Minibinder design against holo-[acyl-carrier-protein] synthase

The target is holo-[acyl-carrier-protein] synthase from Dehalococcoides mccartyi.

Target sequence: MLYTGTDIIEIRRIKAAQARWGKRFLNRIFTPAELSLCKDRLPSLAARFAAKEAVIKALSLPKNQSYSEIETLNLPDGQPSVNLYGQALAKAITLGIKQISVSLSHCREYAIAMVVAQD

Starting binder: SRKFSKEEYAKADKEAERQRAETRAVARAQGLSEEEIDGYEFHKHYYTDRDGNLAVAGAQLLKQ

All structures, and the effect of every mutation on binding, are computational predictions rather than measurements.

Trial 1 makes Leu32→Val + Ala57→Gln in the starting binder, which is the first parent. Leu32 rests against target Ile93, and Ala57 grazes target Ala33, Glu71, Leu73 and Tyr85. The pair is expected to reduce affinity, so the parent stays. No reliable binding mode emerges, which leaves open whether the shorter valine or the bulkier glutamine is responsible.

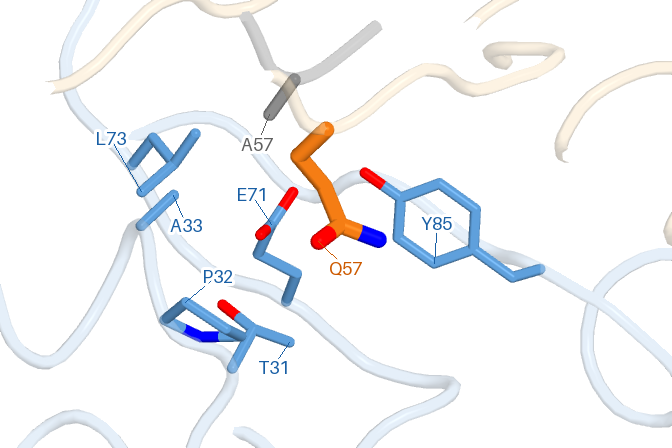
Ala57→Gln near target Ala33, Glu71, Leu73 and Tyr85, with the old side chain gray, the new one orange and the target's residues blue. Each close-up shows one of several predicted models, with close polar atoms joined by dashes; only those that persist from model to model count as bonds in the text.

Trial 2 is Leu32→Asn + Tyr47→Trp + Gly58→Asp. Leu32 meets target Ile93, Tyr47 lies across target Pro32, Ala33 and Ser36, and Gly58 brushes target Tyr85. This set is expected to reduce affinity sharply, and the binder cannot be placed with confidence. Polar asparagine may be a poor partner for isoleucine, but the three effects cannot be separated.

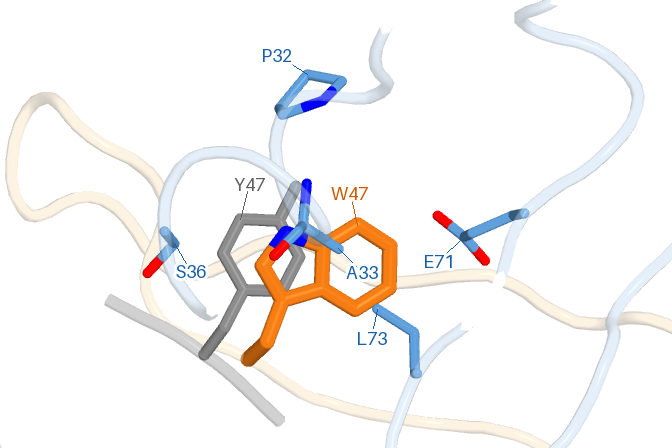
Tyr47→Trp beside target Pro32, Ala33 and Ser36.

Trial 3, Gln60→Tyr, changes a residue in the binder's second strand that has no consistent target contact. The mutation is expected to enhance affinity, and this variant becomes the parent. Tyr60 packs against target Leu89, which binder Thr23 and Val26 covered before. Val26 also leaves target Ala90 and meets target Gly86, while binder Gln30 and Leu32 gain target Gln87 and Ala90, respectively. The aromatic ring probably shields the hydrophobic leucine better than the smaller side chains did.

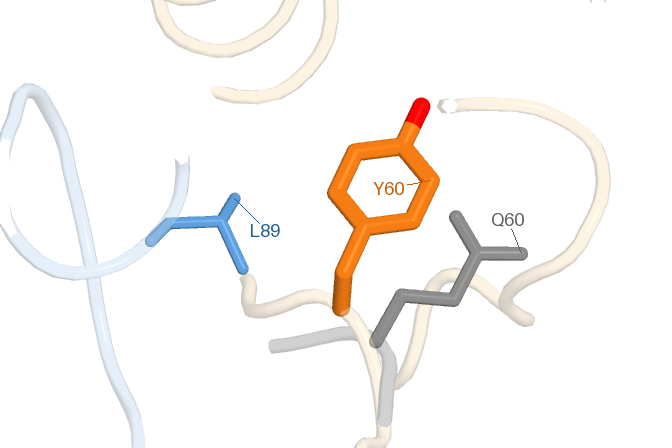
Gln60→Tyr beside target Leu89.

Trial 4 combines Leu32→Val + Arg50→Lys + Gly58→Pro. Leu32 sits on target Ala90 and Ile93, Arg50 skims target Asn27, Leu35 and Ser36, and Gly58 grazes target Tyr85. A large reduction in affinity is expected, and no dependable complex is predicted. Proline may disrupt the second strand, and valine may fall short of leucine's partners.

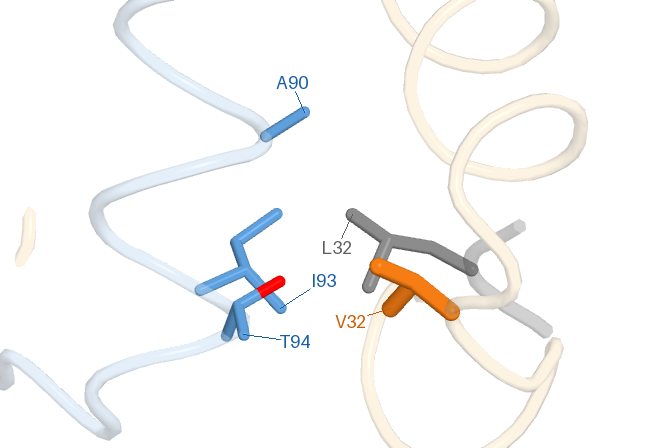
Leu32→Val near target Ala90, Ile93 and Thr94.

Trial 5 is Ala59→Gln + Tyr60→Glu + Lys63→Glu. Ala59 contacts target Asn83 and Tyr85, and Tyr60 covers target Leu89. Lys63 touches target Gln99 and shares a backbone hydrogen bond with target Lys98. Together the mutations are expected to reduce affinity greatly. The new contacts are uncertain, although a charge in place of the ring on Leu89 is a plausible cost.

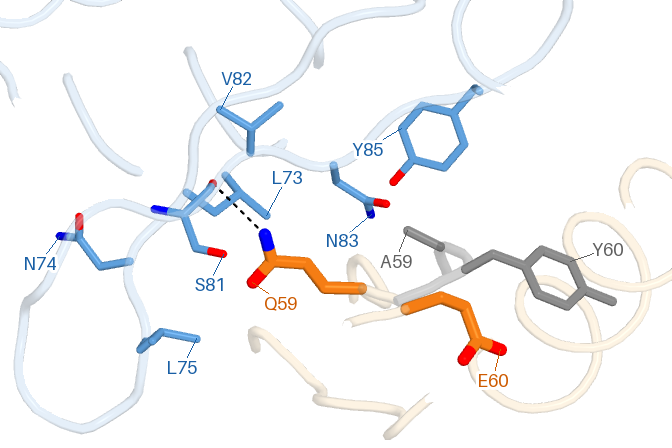
Ala59→Gln + Tyr60→Glu with target Leu73, Asn83 and Tyr85.

Trial 6 introduces Thr23→Asp + Glu36→Ile + His43→Lys. Thr23, in the first helix, now only brushes target Leu89. Glu36, in the second helix, grazes target Ile93, and His43, in the first strand, has no regular target partner. The set is expected to enhance affinity strongly, and all three mutations pass into the parent. Asp23 packs against target Tyr85 and Leu89 and hydrogen-bonds to the backbone of target Gly86, while positions 36 and 43 gain no contacts. Elsewhere, binder Tyr47 adds a hydrogen bond to the backbone of target Ala33. Aspartate is a good acceptor for backbone NH groups near the start of a helix, where Gly86 lies, but its share of the gain is not isolated here.

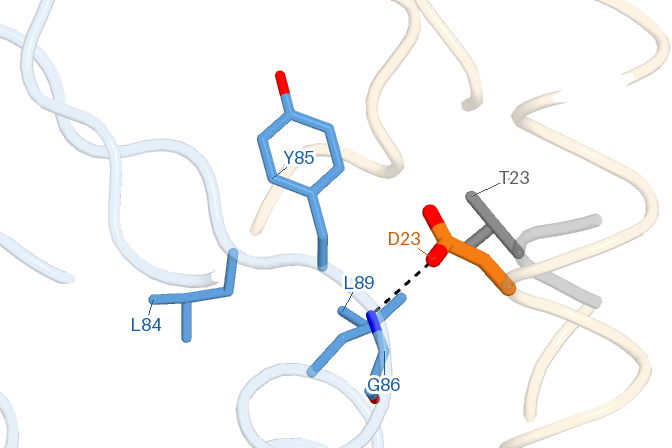
Thr23→Asp beside target Tyr85, Gly86 and Leu89.

Trial 7 pairs Tyr47→Glu + Ala57→Val. Tyr47 lies on the target helix carrying Pro32, Ala33 and Ser36, and Ala57 lightly touches target Ala33, Glu71, Leu73 and Tyr85. Affinity is expected to be much reduced. The binder has no well-defined placement, perhaps because glutamate cannot replace the ring's flat surface or because valine crowds its neighbours.

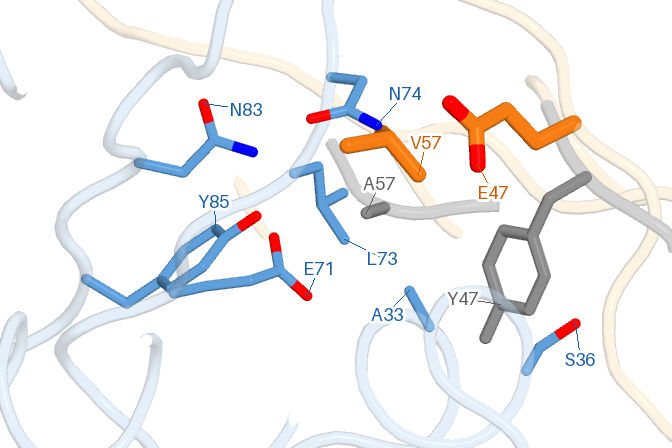
Tyr47→Glu + Ala57→Val among target Ala33, Ser36, Glu71 and Tyr85.

Trial 8 is Tyr40→Phe + Ala57→Ile + Tyr60→Trp. Loop residue Tyr40 leans on target Ile93 and hydrogen-bonds to the backbone of target Ile97. Ala57 has the same light contacts, and Tyr60 covers target Leu89. These changes are expected to reduce affinity steeply, and the bound arrangement is unresolved. The missing hydroxyl or the added bulk at 57 and 60 could contribute.

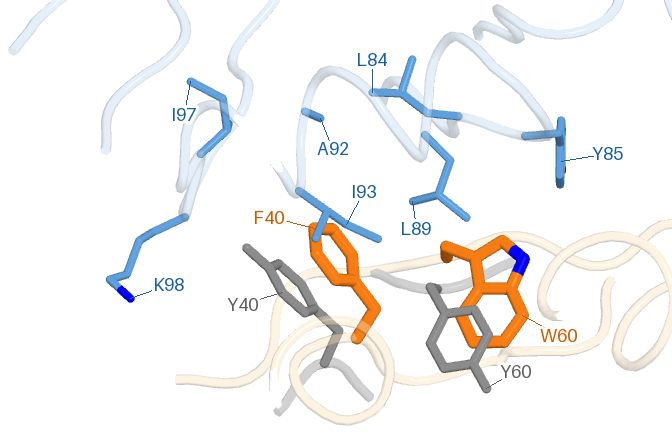
Tyr40→Phe + Tyr60→Trp near target Leu89, Ile93 and Ile97.

Trial 9 makes Arg50→Gln + Gly58→Ala. In this parent Arg50 contacts target Ser36 and Lys39 and forms a salt bridge with target Asp40, while Gly58 skims target Tyr85. Expected affinity is essentially unchanged, and the parent is kept. Gln50 lies against target Leu35 and Ser36, with a backbone hydrogen bond to the latter, and Ala58 still only grazes Tyr85. The salt bridge seems dispensable, or the new contacts offset its loss.

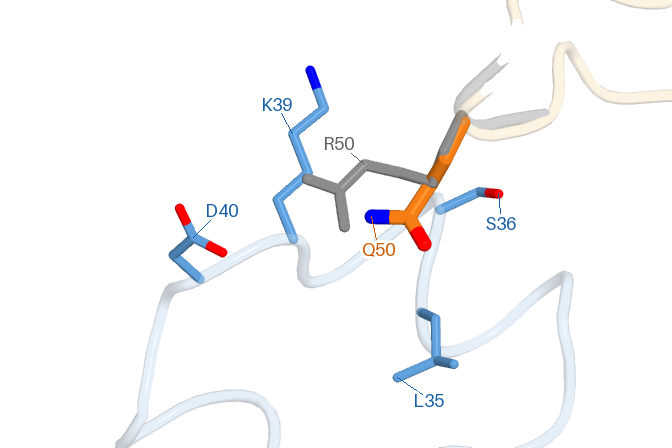
Arg50→Gln near target Leu35, Ser36, Lys39 and Asp40.

Trial 10 is Val26→Pro + Lys63→Val. Val26 sits against target Gly86 and Gln87, and Lys63 bonds backbone to backbone with target Lys98. The pair is expected to reduce affinity substantially. Both new residues keep those contacts, while binder Arg50 loses its packing on target Ser36 and Lys39 and binder Gln30 gains a hydrogen bond to target Thr94. The contacts explain little, though proline may strain the first helix.

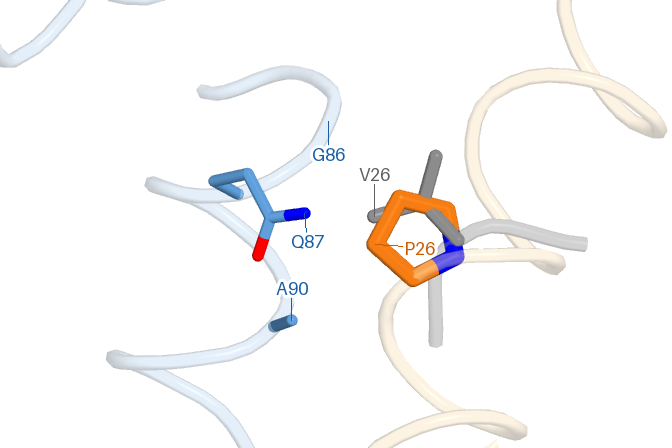
Val26→Pro beside target Gly86, Gln87 and Ala90.

Trial 11, Tyr47→Val + Gln64→Trp, replaces the ring on target Pro32, Ala33 and Ser36, along with a terminal residue that brushes target Lys98 and Gln99. A major reduction in affinity is expected. There is no trustworthy pose to inspect, but valine has neither tyrosine's reach nor its hydroxyl, which may matter on this helix.

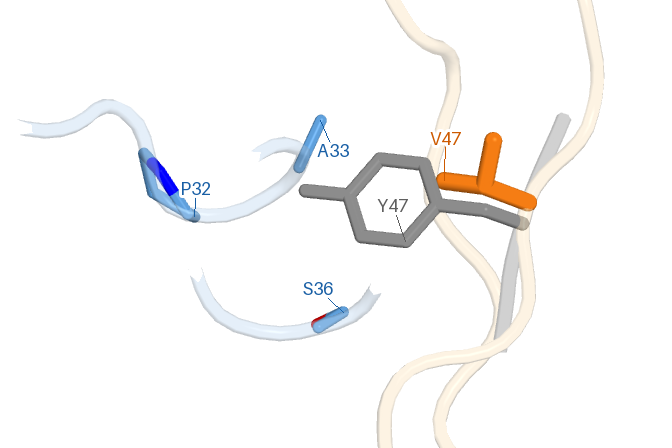
Tyr47→Val overlaid on the parent's pose, with target Pro32, Ala33 and Ser36.

Trial 12 combines Gln30→Arg + Leu62→Met + Gln64→Glu. Gln30 hydrogen-bonds to target Gln87 and touches target Ala90. Leu62 nestles against target Leu84, Gln99 and Ile100, and Gln64 skims target Lys98 and Gln99. The combination is expected to reduce affinity greatly, and its contacts cannot be assigned. Arginine may be too long for its site, or flexible methionine may fit less snugly than leucine.

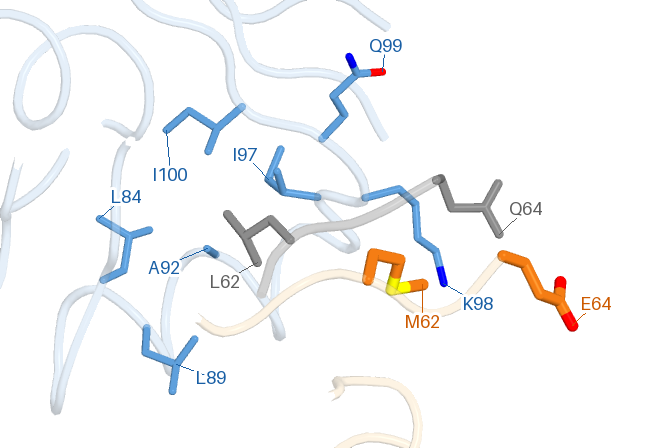
Leu62→Met + Gln64→Glu overlaid on the parent's pose, with target Leu84, Lys98, Gln99 and Ile100.

Trial 13 makes the single mutation Asp23→Phe, at the residue that touches target Tyr85 and Leu89 and bonds to the backbone of target Gly86. This alone is expected to reduce affinity sharply, and it leaves no reliable binding mode. The phenyl ring cannot accept that hydrogen bond and is much larger, which suggests the site prefers a small polar side chain.

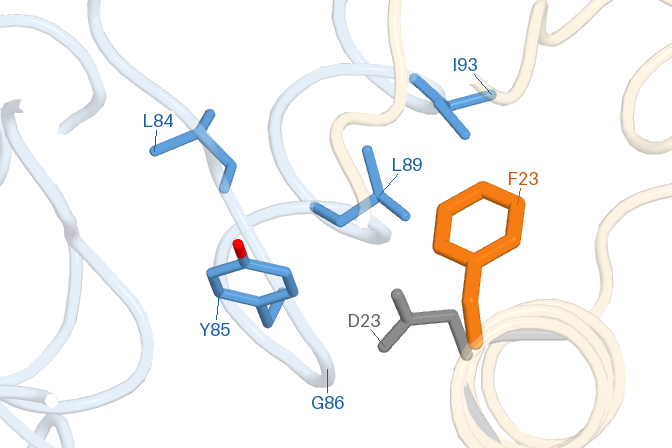
Asp23→Phe overlaid on the parent's pose, with target Tyr85, Gly86 and Leu89.

Trial 14 is Gln30→Ala + Tyr40→Trp. Gln30 engages target Gln87 and Ala90, and Tyr40 engages target Ile93 and the Ile97 backbone. Expected affinity is far lower than the parent's, and the binder's position is uncertain. Alanine gives up a hydrogen-bonding amide, and tryptophan may not fit the space tyrosine occupies.

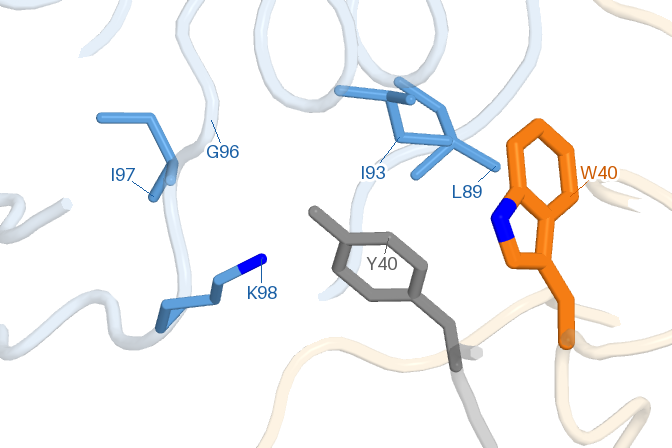
Tyr40→Trp near target Leu89, Ile93 and Ile97.

Trial 15 introduces Tyr47→His + Ala59→Tyr + Leu62→Ala. Tyr47 covers target Pro32, Ala33 and Ser36, Ala59 meets target Asn83 and Tyr85, and Leu62 contacts target Leu84, Gln99 and Ile100. The set is expected to reduce affinity heavily. His47 keeps only target Ala33, without the hydrogen bond, Tyr59 keeps only target Asn83, and Ala62 moves to target Lys98. Thinner packing at these sites probably outweighs gains elsewhere, such as binder Gln19 reaching target Tyr85.

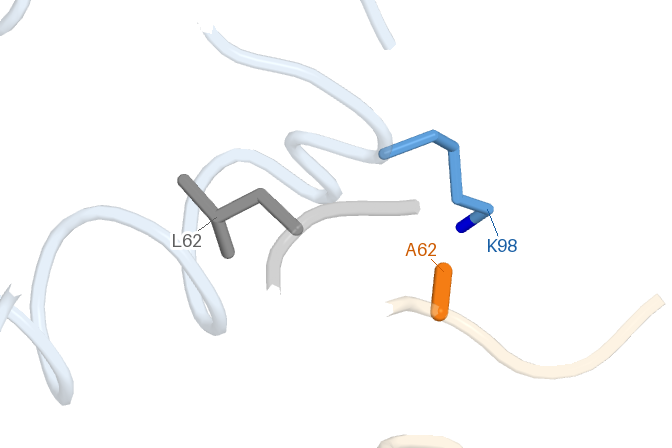
Leu62→Ala beside target Lys98, with the parent overlaid on the variant's pose.

Trial 16 is Asp23→Phe + Val26→Asp + Ala59→Ile. Asp23 contacts target Tyr85, Gly86 and Leu89, Val26 touches target Gly86 and Gln87, and Ala59 meets target Asn83 and Tyr85. A large reduction in affinity is expected, with no clear bound arrangement. Phe23 was enough for such a loss in trial 13, so little can be inferred about the other two mutations.

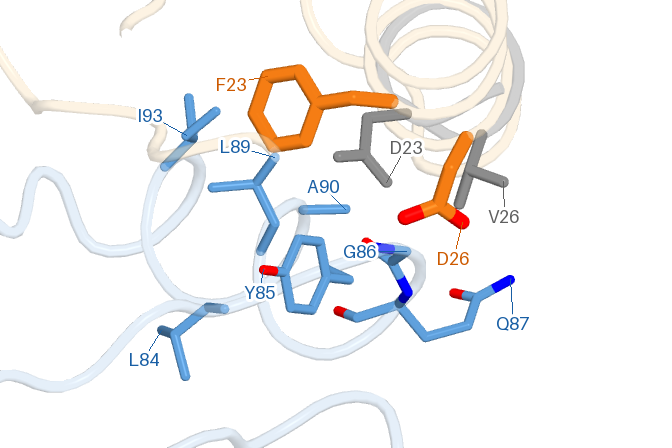
Asp23→Phe + Val26→Asp overlaid on the parent's pose, with target Tyr85, Gly86, Gln87 and Leu89.

Trial 17 pairs Ile37→Met + Ala59→Ile. Ile37, in the second helix, has no consistent target contact, and Ala59 rests on target Asn83 and Tyr85. The pair is expected to enhance affinity, and both mutations are kept. Met37 reaches target Ile93, and Ile59 retains alanine's partners. Binder Tyr40 loses its hydrogen bond to target Ile97, and binder His45 and Leu62 no longer pack against target Leu73 and Leu84, respectively. Extra hydrophobic burial by either new side chain may more than repay those losses.

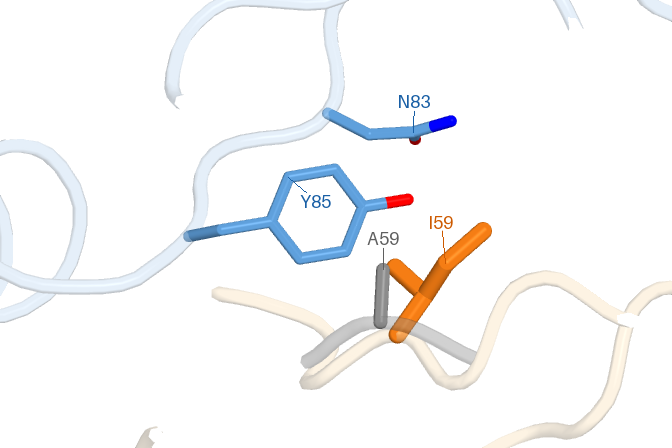
Ala59→Ile beside target Asn83 and Tyr85.

The best design overall is that of trial 17. It carries Thr23→Asp + Glu36→Ile + Ile37→Met + His43→Lys + Ala59→Ile + Gln60→Tyr, which together are expected to enhance affinity greatly over the starting binder, and its interface is predicted with confidence.

Final binder: SRKFSKEEYAKADKEAERQRAEDRAVARAQGLSEEIMDGYEFKKHYYTDRDGNLAVAGIYLLKQ

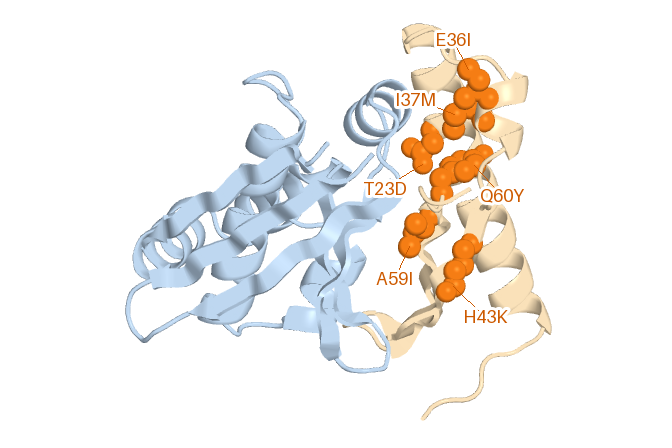
The final complex, with the target pale blue, the binder pale orange and side chains that differ from the start as orange spheres.

The predictions favor a binder that covers the target's surface from Asn83 to Ile93 with hydrophobic packing and well-placed hydrogen bonds. They favor a small acceptor such as aspartate at binder position 23 for the backbone of target Gly86, and tyrosine at 60 over target Leu89. These two preferences have support from single mutations.

The other preferences are less certain because they come from combined mutations. They are leucine at binder position 32, methionine at 37 and tyrosine at 40 around target Ile93, valine at 26 and glutamine at 30 by target Gln87, and an aliphatic residue at 59 on target Asn83 and Tyr85. Binder Leu62 adds nonpolar contact with target Ala92 and Ile100, and binder Tyr47 supplies a ring and a hydrogen bond to a second patch at target Pro32, Ala33 and Ser36. Glutamine at binder position 50 with alanine at 58 is tolerated.

The predictions disfavor phenylalanine at binder position 23. They also disfavor the tested combinations that replace Tyr47 or Tyr60, shorten Leu32, enlarge Ala57, or put proline into the binder's first helix or second strand.